Scientist: The target is a putative YaeB-family methyltransferase from Pseudoramibacter alactolyticus.

Target sequence: MTTITCQPIGIIRTAFTSRENTPRGVAAQNACGVIQMDPQYREAMADMHPGERYLVLFYFDRAKGFAQTVPIHGDGPMTGLFSTRAPNRPNPIGLTAITVESITDTQIAFRGADMMDGTPVLDIKPL

Starting nanobody, numbered sequentially: DVQLVESGGGLVQPGGSLRLSCAASESTIGKLDLAWYRQGPGEQRELVAVITITGSTSYADSVKGRFTISRDNAKNMVYLLMSNLRPEDTAVYYCNRFDPSPWGQGTQVTVSS

Here is the predicted structure of the unmutated complex.
């Protein structure tokens, strides 16, 4: 098997410093944060505008291990891992839809912050 | 080049309140996304409150409901109103534009009876 290596393109900045304190569901929809983009990607940001929605792919850099089935919401039915968004997975890639609030140089202010501070961003795609 | 200067710290008793201030060296604090951070004794610096250019805010769970970040563009200031202070809020508080912005000297808050 070939190893795949990704380089982060930016870093998430939020007020959430632990998994327990990171908002979920509706609370996350109103939470804000900033993506500090690596300046080398400044031109790649050129057509991003306030009000637009994007998918942010990020890495759960603190996740460790995985199980092939997990309980939904901690106490629900056991469900196959790939039918869930659980962070403990073979490749702990997270995916969240965000709404851009503003862009200042290489910083993207956004709503929809369900990520811990310091989370590496892997990619951004339009929604 | 924007420099940020923190002030308003001091010694308060548990349950007390303080308002911290963040002043910019230039006239346009309203063009910055800003955060308050704190660093307690022997601890890593942690982000506690965020305010975006559009006025959106978020708070660390440890301060939510007790701290309020706000912006006054006419006065070129960002504030952190801290209420119901606890001994664990003792820290040096910093205002910053996120990485890679340089850190100011901060302002000391001490909560002690």
């Amino acid at each position: 098997m070939t190893t795949i290596t990704c380089q982060p393109i930016g870093i998430i900045r939020t007020a959430f410093t632990s998994r327990e304190n990171t908002p979920r569901g509706v609370a996350a929809q109103n939470a804000c944060g900033v993506i500090q983009m690596d300046p080398q990607y400044r031109e790649a940001m050129a057509d991003m505008h306030p009000g637009e929605r994007y998918l942010v792919l990020f890495y759960f850099d603190r996740a460790k291990g995985f199980a092939q089935t997990v309980p939904i919401h901690g106490d629900g039915p056991m469900t196959g891992l790939f039918s869930t968004r659980a962070p403990n997975r073979p490749n702990p890639i997270g995916l969240t839809a965000i709404t851009v609030e503003s862009i200042t140089d290489t910083q993207i202010a956004f709503r929809g912050a369900d990520m811990m501070d310091g989370t590496p961003v892997l990619d951004i795609k339009p929604l | 080049d924007v420099q940020l200067v923190e002030s308003g710290g001091g010694l308060v008793q548990p349950g007390g309140s303080l308002r911290l201030s963040c002043a910019a060296s230039e006239s346009t604090i309203g063009k910055l996304d800003l955060a308050w951070y704190r660093q307690g004794p022997g601890e890593q610096r942690e982000l506690v409150a965020v305010i975006t250019i559009t006025g959106s805010t978020s708070y660390a769970d440890s301060v939510k409901g007790r701290f309020t970040i706000s912006r006054d563009n006419a006065k070129n200031m960002v504030y952190l109103l801290m209420s119901n202070l606890r001994p664990e809020d003792t820290a040096v508080y910093y205002c910053n534009r996120f990485d890679p912005s340089p850190w100011g000297q901060g302002t000391q808050v001490t909560v002690s009876s």

All structures and binding effects here are computer predictions, not measurements.

What does Lys31Glu + Tyr59Phe do to the nanobody?

Colleague: It underperforms in silico. Lys31 in CDR1 only grazes target Thr104, and Tyr59 in CDR2 grazes target Ala15 and Phe16. The variant has no reliable pose, and such faint contacts don't explain the loss.

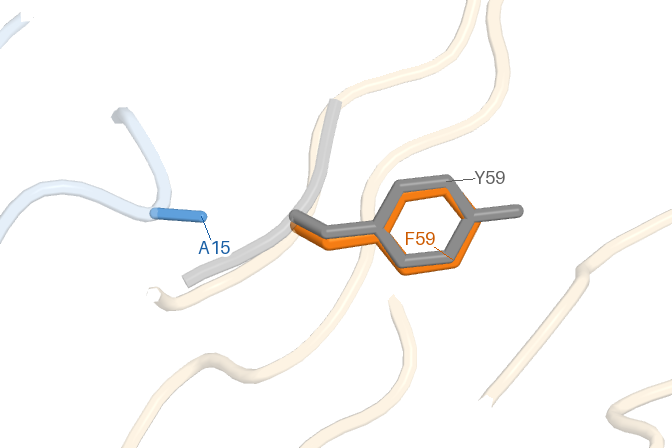
Tyr59Phe near target Ala15, with the old side chain gray, the new one orange and target residues blue. In every panel, a dashed line is a polar contact in that particular model; some don't hold up in repeat predictions, and the text doesn't count them.

Scientist: And Ser58Tyr, in CDR2?

Colleague: It comes out far behind in the prediction. Ser58 sits against target Cys32 and hydrogen-bonds to its backbone. With tyrosine the model finds no convincing placement, perhaps because the ring needs too much room.

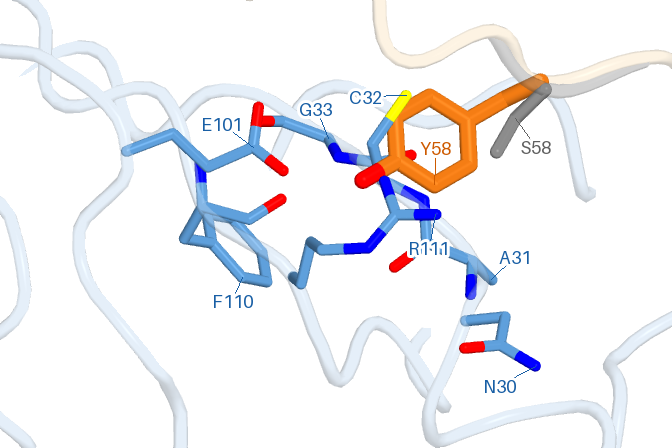
Ser58Tyr laid onto the parent's pose, near target Ala31, Cys32 and Gly33.

Scientist: What about Val50Trp?

Colleague: It is predicted to be very damaging. Val50, also in CDR2, rests on target Cys32. Tryptophan leaves the pose uncertain, and I suspect it overfills that space.

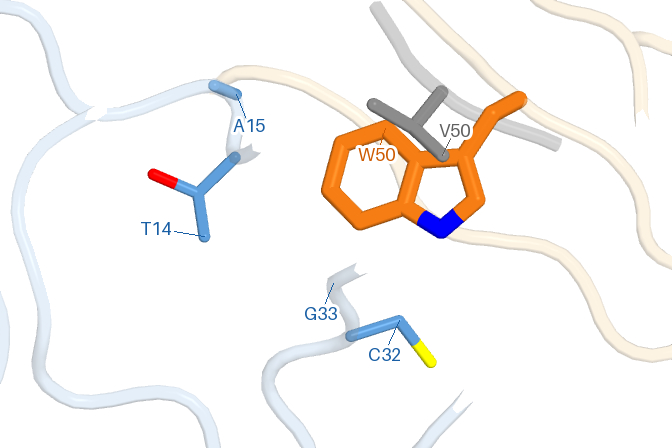
Val50Trp near target Thr14, Ala15, Cys32 and Gly33.

Scientist: How does Lys31His fare?

Colleague: It is less likely to bind, by the model. No dependable pose emerges, and lysine's light touch on target Thr104 offers little explanation. The starting design remains the parent.

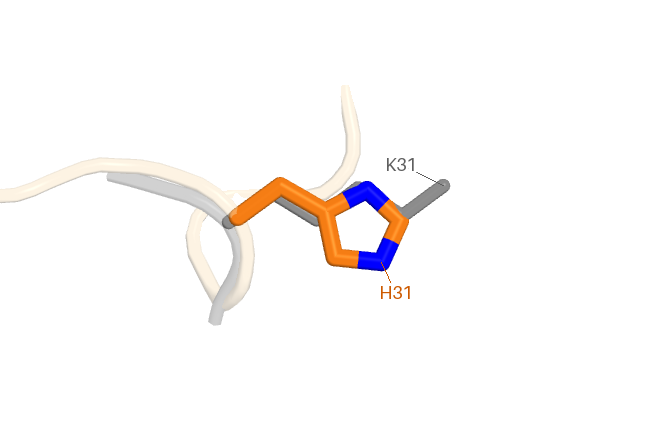
Lys31His, with no target residue close enough to draw.

Scientist: What happens with Ser56Leu + Tyr59His?

Colleague: The pair outperforms in silico and becomes the parent. In CDR2, Ser56 touches target Cys32 and hydrogen-bonds to target Glu101 and Arg111, whereas leucine packs against all three. Charged side chains have nonpolar stems, which may suit it. His59 stays as peripheral as tyrosine. The binder's Leu47 also reaches target Arg13, while its Thr52 loses a hydrogen bond to Glu101. Neither swap can take sole credit.

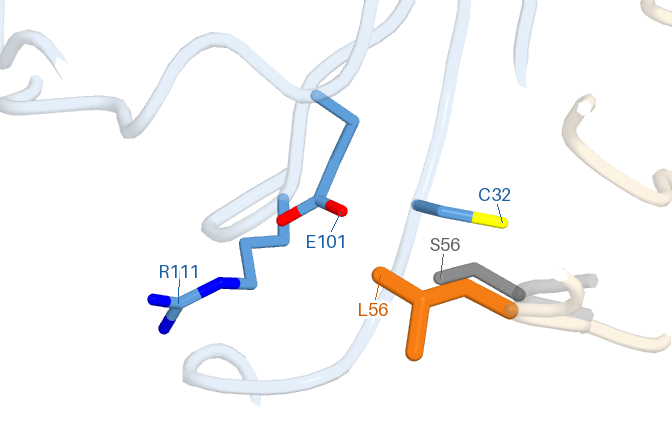
Ser56Leu among target Cys32, Glu101 and Arg111.

Scientist: How about Ser58Asp?

Colleague: It is predicted to destabilize the complex severely. Serine's bond to the target's Cys32 backbone gives way to an unresolved pose. Aspartate is larger, charged and normally unable to donate a hydrogen bond, any of which might matter.

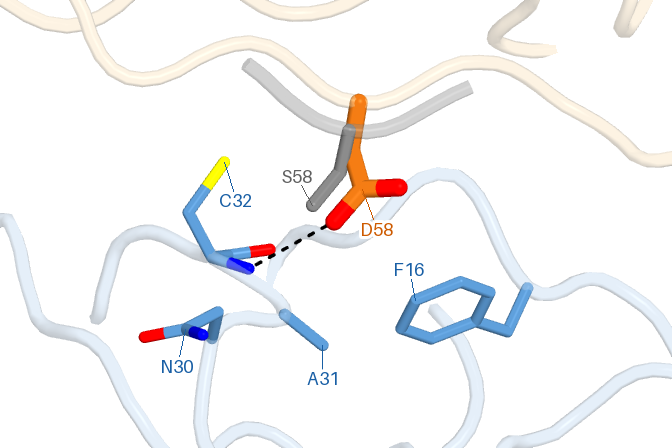
Ser58Asp near target Phe16, Asn30, Ala31 and Cys32.

Scientist: And Ser58Val?

Colleague: It falls far behind in the prediction, with no trustworthy pose. Valine is branched and lacks a hydroxyl, so it probably fits poorly where serine meets the target's Cys32 backbone.

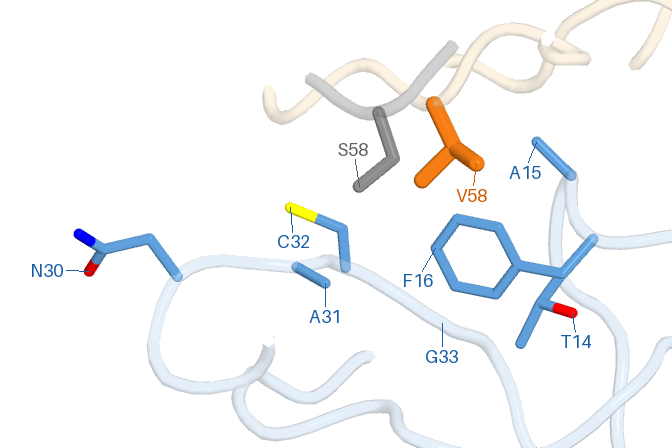
Ser58Val near target Ala15, Cys32 and Gly33.

Scientist: What does Asp33Asn do in CDR1?

Colleague: It outperforms by a wide margin in silico and is the new parent. Both side chains lie against target Val34, but asparagine adds a hydrogen bond to target Gln107. The amide keeps the shape, sheds the charge and can donate hydrogen bonds, which plausibly suits a partly buried spot. The binder's Ile53 now meets target Ser102, though its Leu47 loses target Arg13 and its Thr52 loses target Cys32.

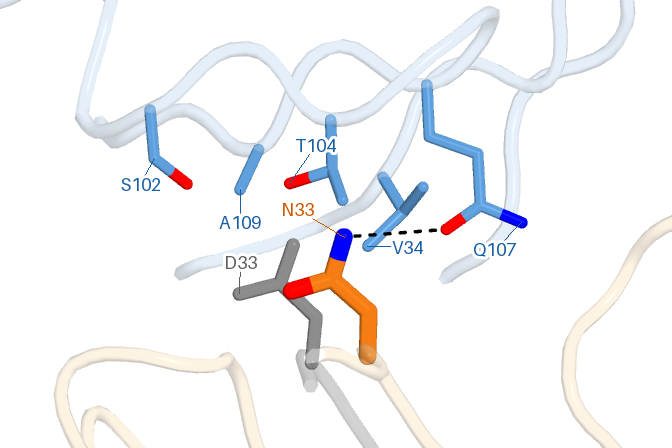
Asp33Asn near target Val34, Ser102 and Gln107.

Scientist: Then Asn33Ala?

Colleague: That is much less likely to bind, by the model, and the pose is uncertain. Alanine cannot hydrogen-bond to target Gln107 through its side chain and offers target Val34 less surface. So being uncharged is apparently not enough.

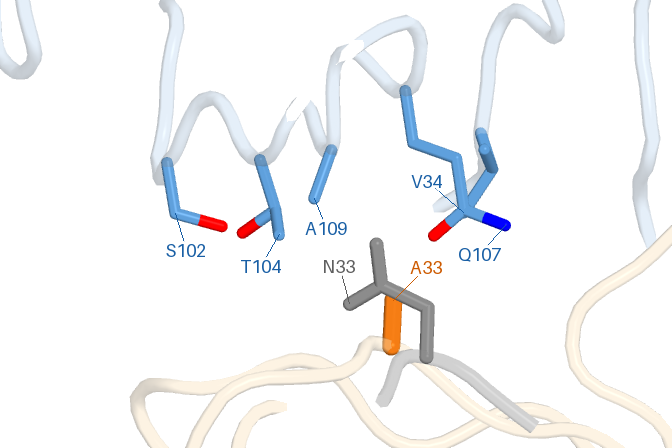
Asn33Ala near target Val34 and Gln107.

Scientist: What of Ser58Met?

Colleague: It underperforms heavily in silico. In this parent, Ser58 only brushes target Ala15, Phe16 and Cys32, while methionine packs against target Thr14, Ala15 and Cys32. The added contact doesn't pay, suggesting that small size matters here as well as hydrogen bonding.

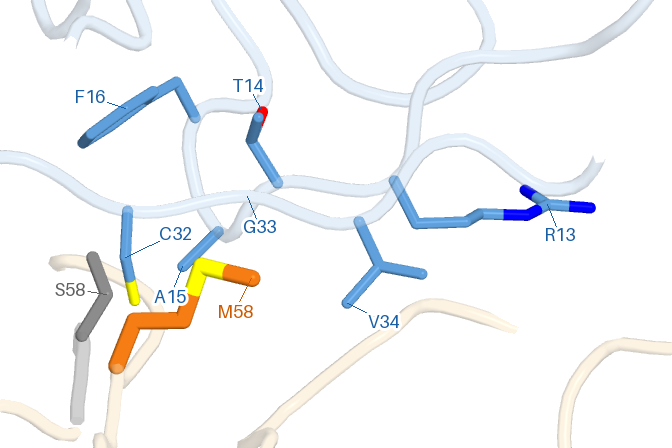
Ser58Met near target Thr14, Ala15 and Cys32.

Scientist: And Val50Thr?

Colleague: It is predicted to be strongly damaging. Valine here just skims target Thr14 and Ala15. Threonine keeps no lasting contact, and the binder's Ala60 comes away from Ala15. The shapes are similar, so I infer that a hydroxyl is unwelcome in place of a methyl.

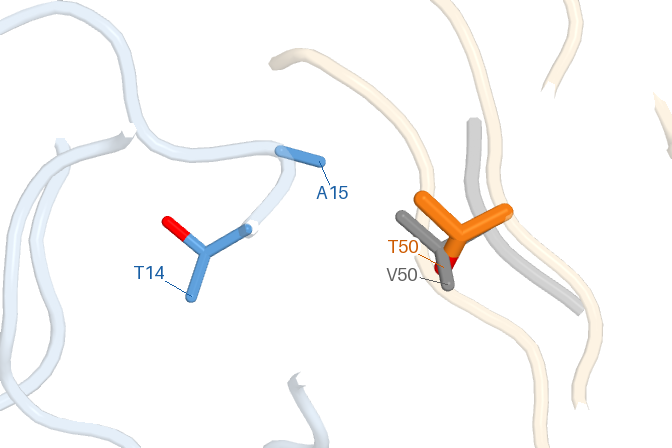
Val50Thr near target Thr14 and Ala15.

Scientist: What about Thr52His, in CDR2?

Colleague: It comes out behind in the prediction. Threonine rests on target Ala109. Histidine adds target Cys32 and Phe110 and a hydrogen bond to the target's Gly33 backbone, but the binder's Ile53 loses target Ser102. The ring may nudge the loop out of place.

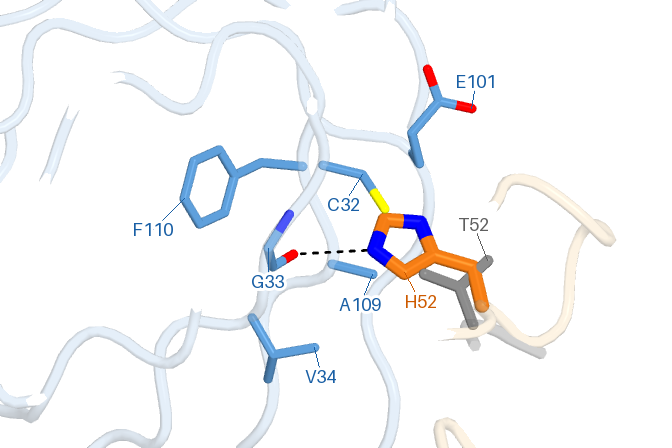
Thr52His near target Cys32, Gly33, Ala109 and Phe110.

Scientist: And Thr52Ile?

Colleague: It is predicted to be advantageous, and is carried forward. Isoleucine keeps target Ala109 and adds target Cys32 and Glu101. The binder's Leu47 regains target Arg13, and its Ile53 settles on target Thr104. Branched like threonine but wholly nonpolar, isoleucine seems to fill this patch better than either threonine or histidine.

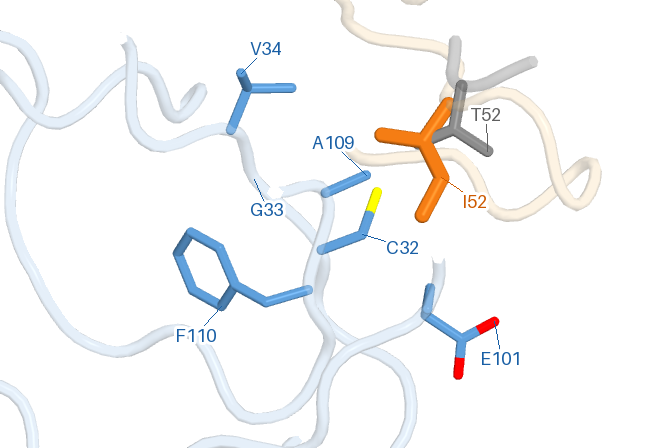
Thr52Ile near target Cys32, Glu101 and Ala109.

Scientist: How does Asn33Tyr + Ile53Asn do?

Colleague: By the model, it is far less likely to bind. Tyrosine keeps contact with target Val34 and Gln107, spreads onto target Ala109 and hydrogen-bonds along target Ser102, Ile103 and Thr104, but asparagine's bond to Gln107 is gone. At 53, packing on Thr104 gives way to a hydrogen bond with Ser102. The binder also loses Leu47's contact with target Arg13 and Thr54's bond to target Glu101. The new bonds may cost the wider fit, but I can't separate the swaps.

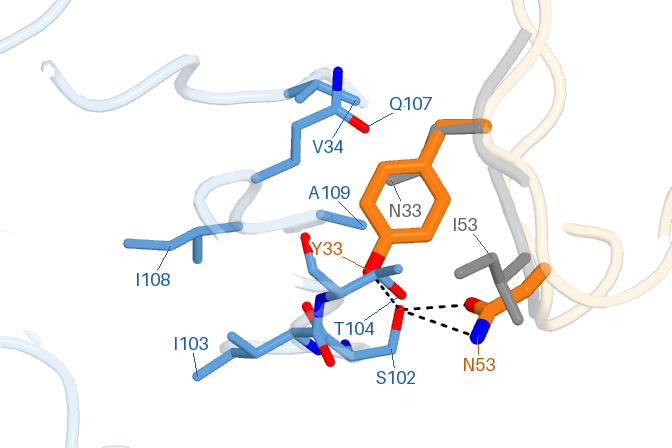
Asn33Tyr + Ile53Asn near target Val34, Ser102, Thr104 and Gln107.

Scientist: What about Ser58Ile?

Colleague: It is predicted to destabilize the complex greatly. Serine bonds to the target's Cys32 backbone in this parent, and isoleucine yields no reliable pose. Like the other replacements, it is bigger than serine and may simply not fit.

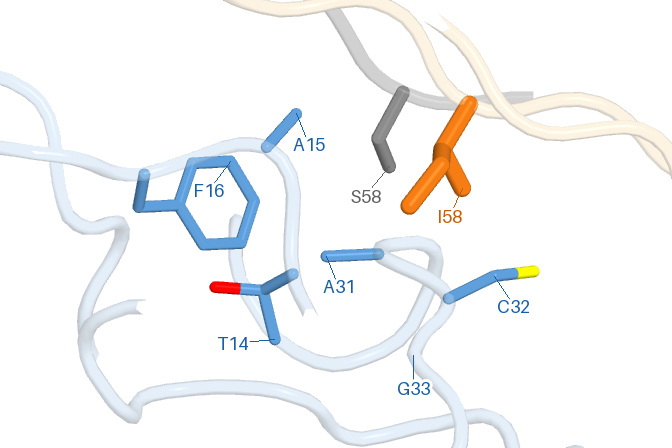
Ser58Ile near target Ala15, Cys32 and Gly33.

Scientist: And Leu56Ser + His59Tyr, restoring the starting residues?

Colleague: That underperforms in silico. Leucine covers target Cys32, Glu101 and Arg111, while serine reaches only Cys32, without its original hydrogen bonds. Either residue at 59 merely grazes the target around Ala15. That points toward 56, although the swaps again come together.

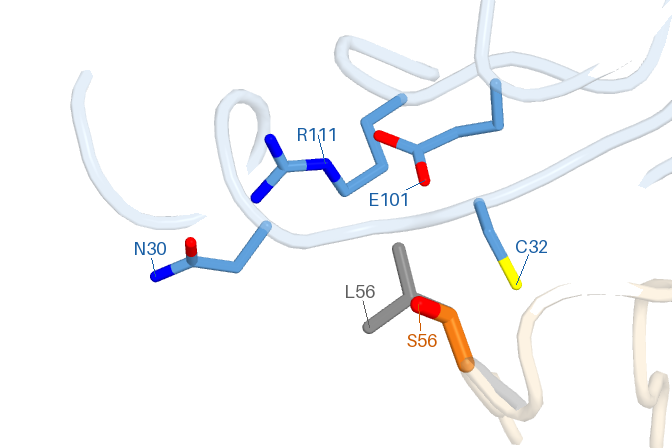
Leu56Ser near target Cys32, Glu101 and Arg111.

Scientist: What does Val50Tyr do?

Colleague: It finishes far behind in the prediction. Valine only brushes target Cys32. Tyrosine presses on target Thr14, Ala15, Cys32 and Gly33 and hydrogen-bonds to the Cys32 backbone. Meanwhile the binder's Ser58 loses its own bond to that backbone, and its Leu47 loses target Arg13 and Asp117. The ring appears to gain contacts at its neighbors' expense.

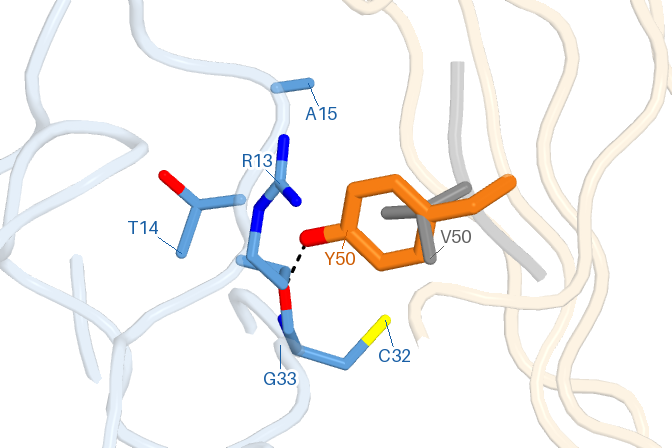
Val50Tyr near target Thr14, Ala15, Cys32 and Gly33.

Scientist: And Arg97Ser + Asp99Glu, in CDR3?

Colleague: The pair is predicted to be tolerated, about level with the parent, which stays. Position 97 bonds to target Gln107 through its own backbone, which serine preserves. Asp99's salt bridge to target Arg13 is replaced by Glu99 packing on target Gln36 and bonding to it through the backbone. The binder's Phe98 also gains Gln107, so gains and losses may cancel.

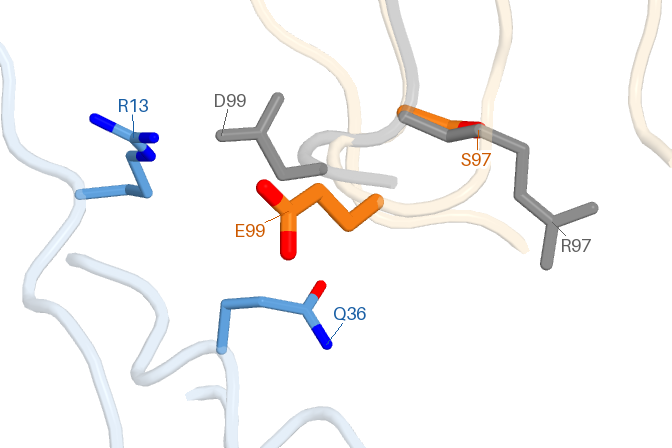
Arg97Ser + Asp99Glu near target Arg13 and Gln36.

Scientist: What about Leu56Ile?

Colleague: It is essentially neutral in silico, so leucine stays. Isoleucine covers the same target Cys32, Glu101 and Arg111, and the binder's Asp99 picks up target Gln36. Either nonpolar shape seems to serve.

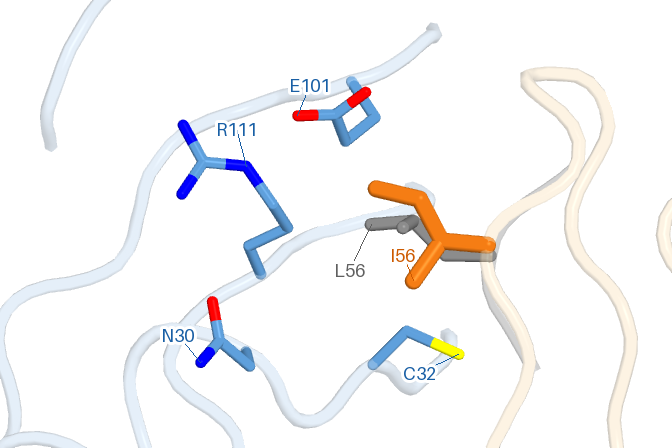
Leu56Ile among target Cys32, Glu101 and Arg111.

Scientist: Which design is best overall?

Colleague: The one with Asp33Asn + Thr52Ile + Ser56Leu + Tyr59His. It comes out far ahead of the start in the prediction, with a confidently modelled interface.

Its sequence is: DVQLVESGGGLVQPGGSLRLSCAASESTIGKLNLAWYRQGPGEQRELVAVIIITGLTSHADSVKGRFTISRDNAKNMVYLLMSNLRPEDTAVYYCNRFDPSPWGQGTQVTVSS

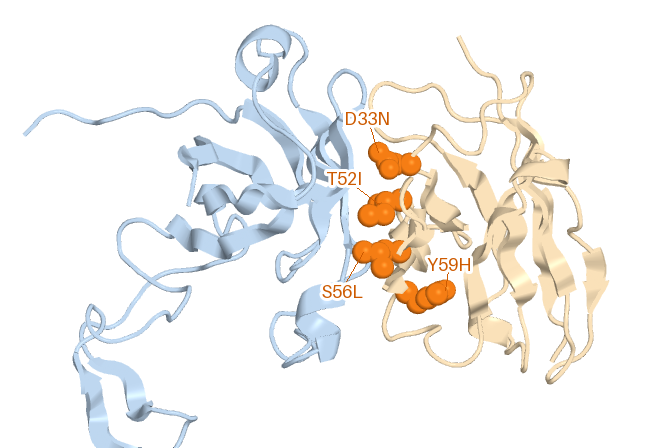
The final complex, with the target pale blue, the binder pale orange and side chains that differ from the start as orange spheres.

Scientist: So what does this target want from a binder?

Colleague: The predictions favor medium-sized nonpolar side chains at binder positions 52 and 56, covering target Cys32, Glu101, Ala109 and Arg111. At 33 they favor asparagine, lying on target Val34 and bonding to target Gln107. Serine at 58, by the target's Cys32 backbone, and valine at 50 beat every replacement tried.

Around that core, the binder's Ile53 meets target Thr104 and its Thr54 bonds to target Glu101. Framework Leu47, Ala60 and Asp61 cover target Arg13 to Ala15, Asp117 and Asn21. In CDR3, Phe98 lies on target Arg13 and Val34, while 97 and 99 allow some change.

The predictions argue against anything larger at 58, rings or threonine at 50, histidine at 52, histidine at 31, and alanine or aspartate at 33. Extra contacts from bulky side chains repeatedly accompany worse predictions, often as neighbors lose theirs.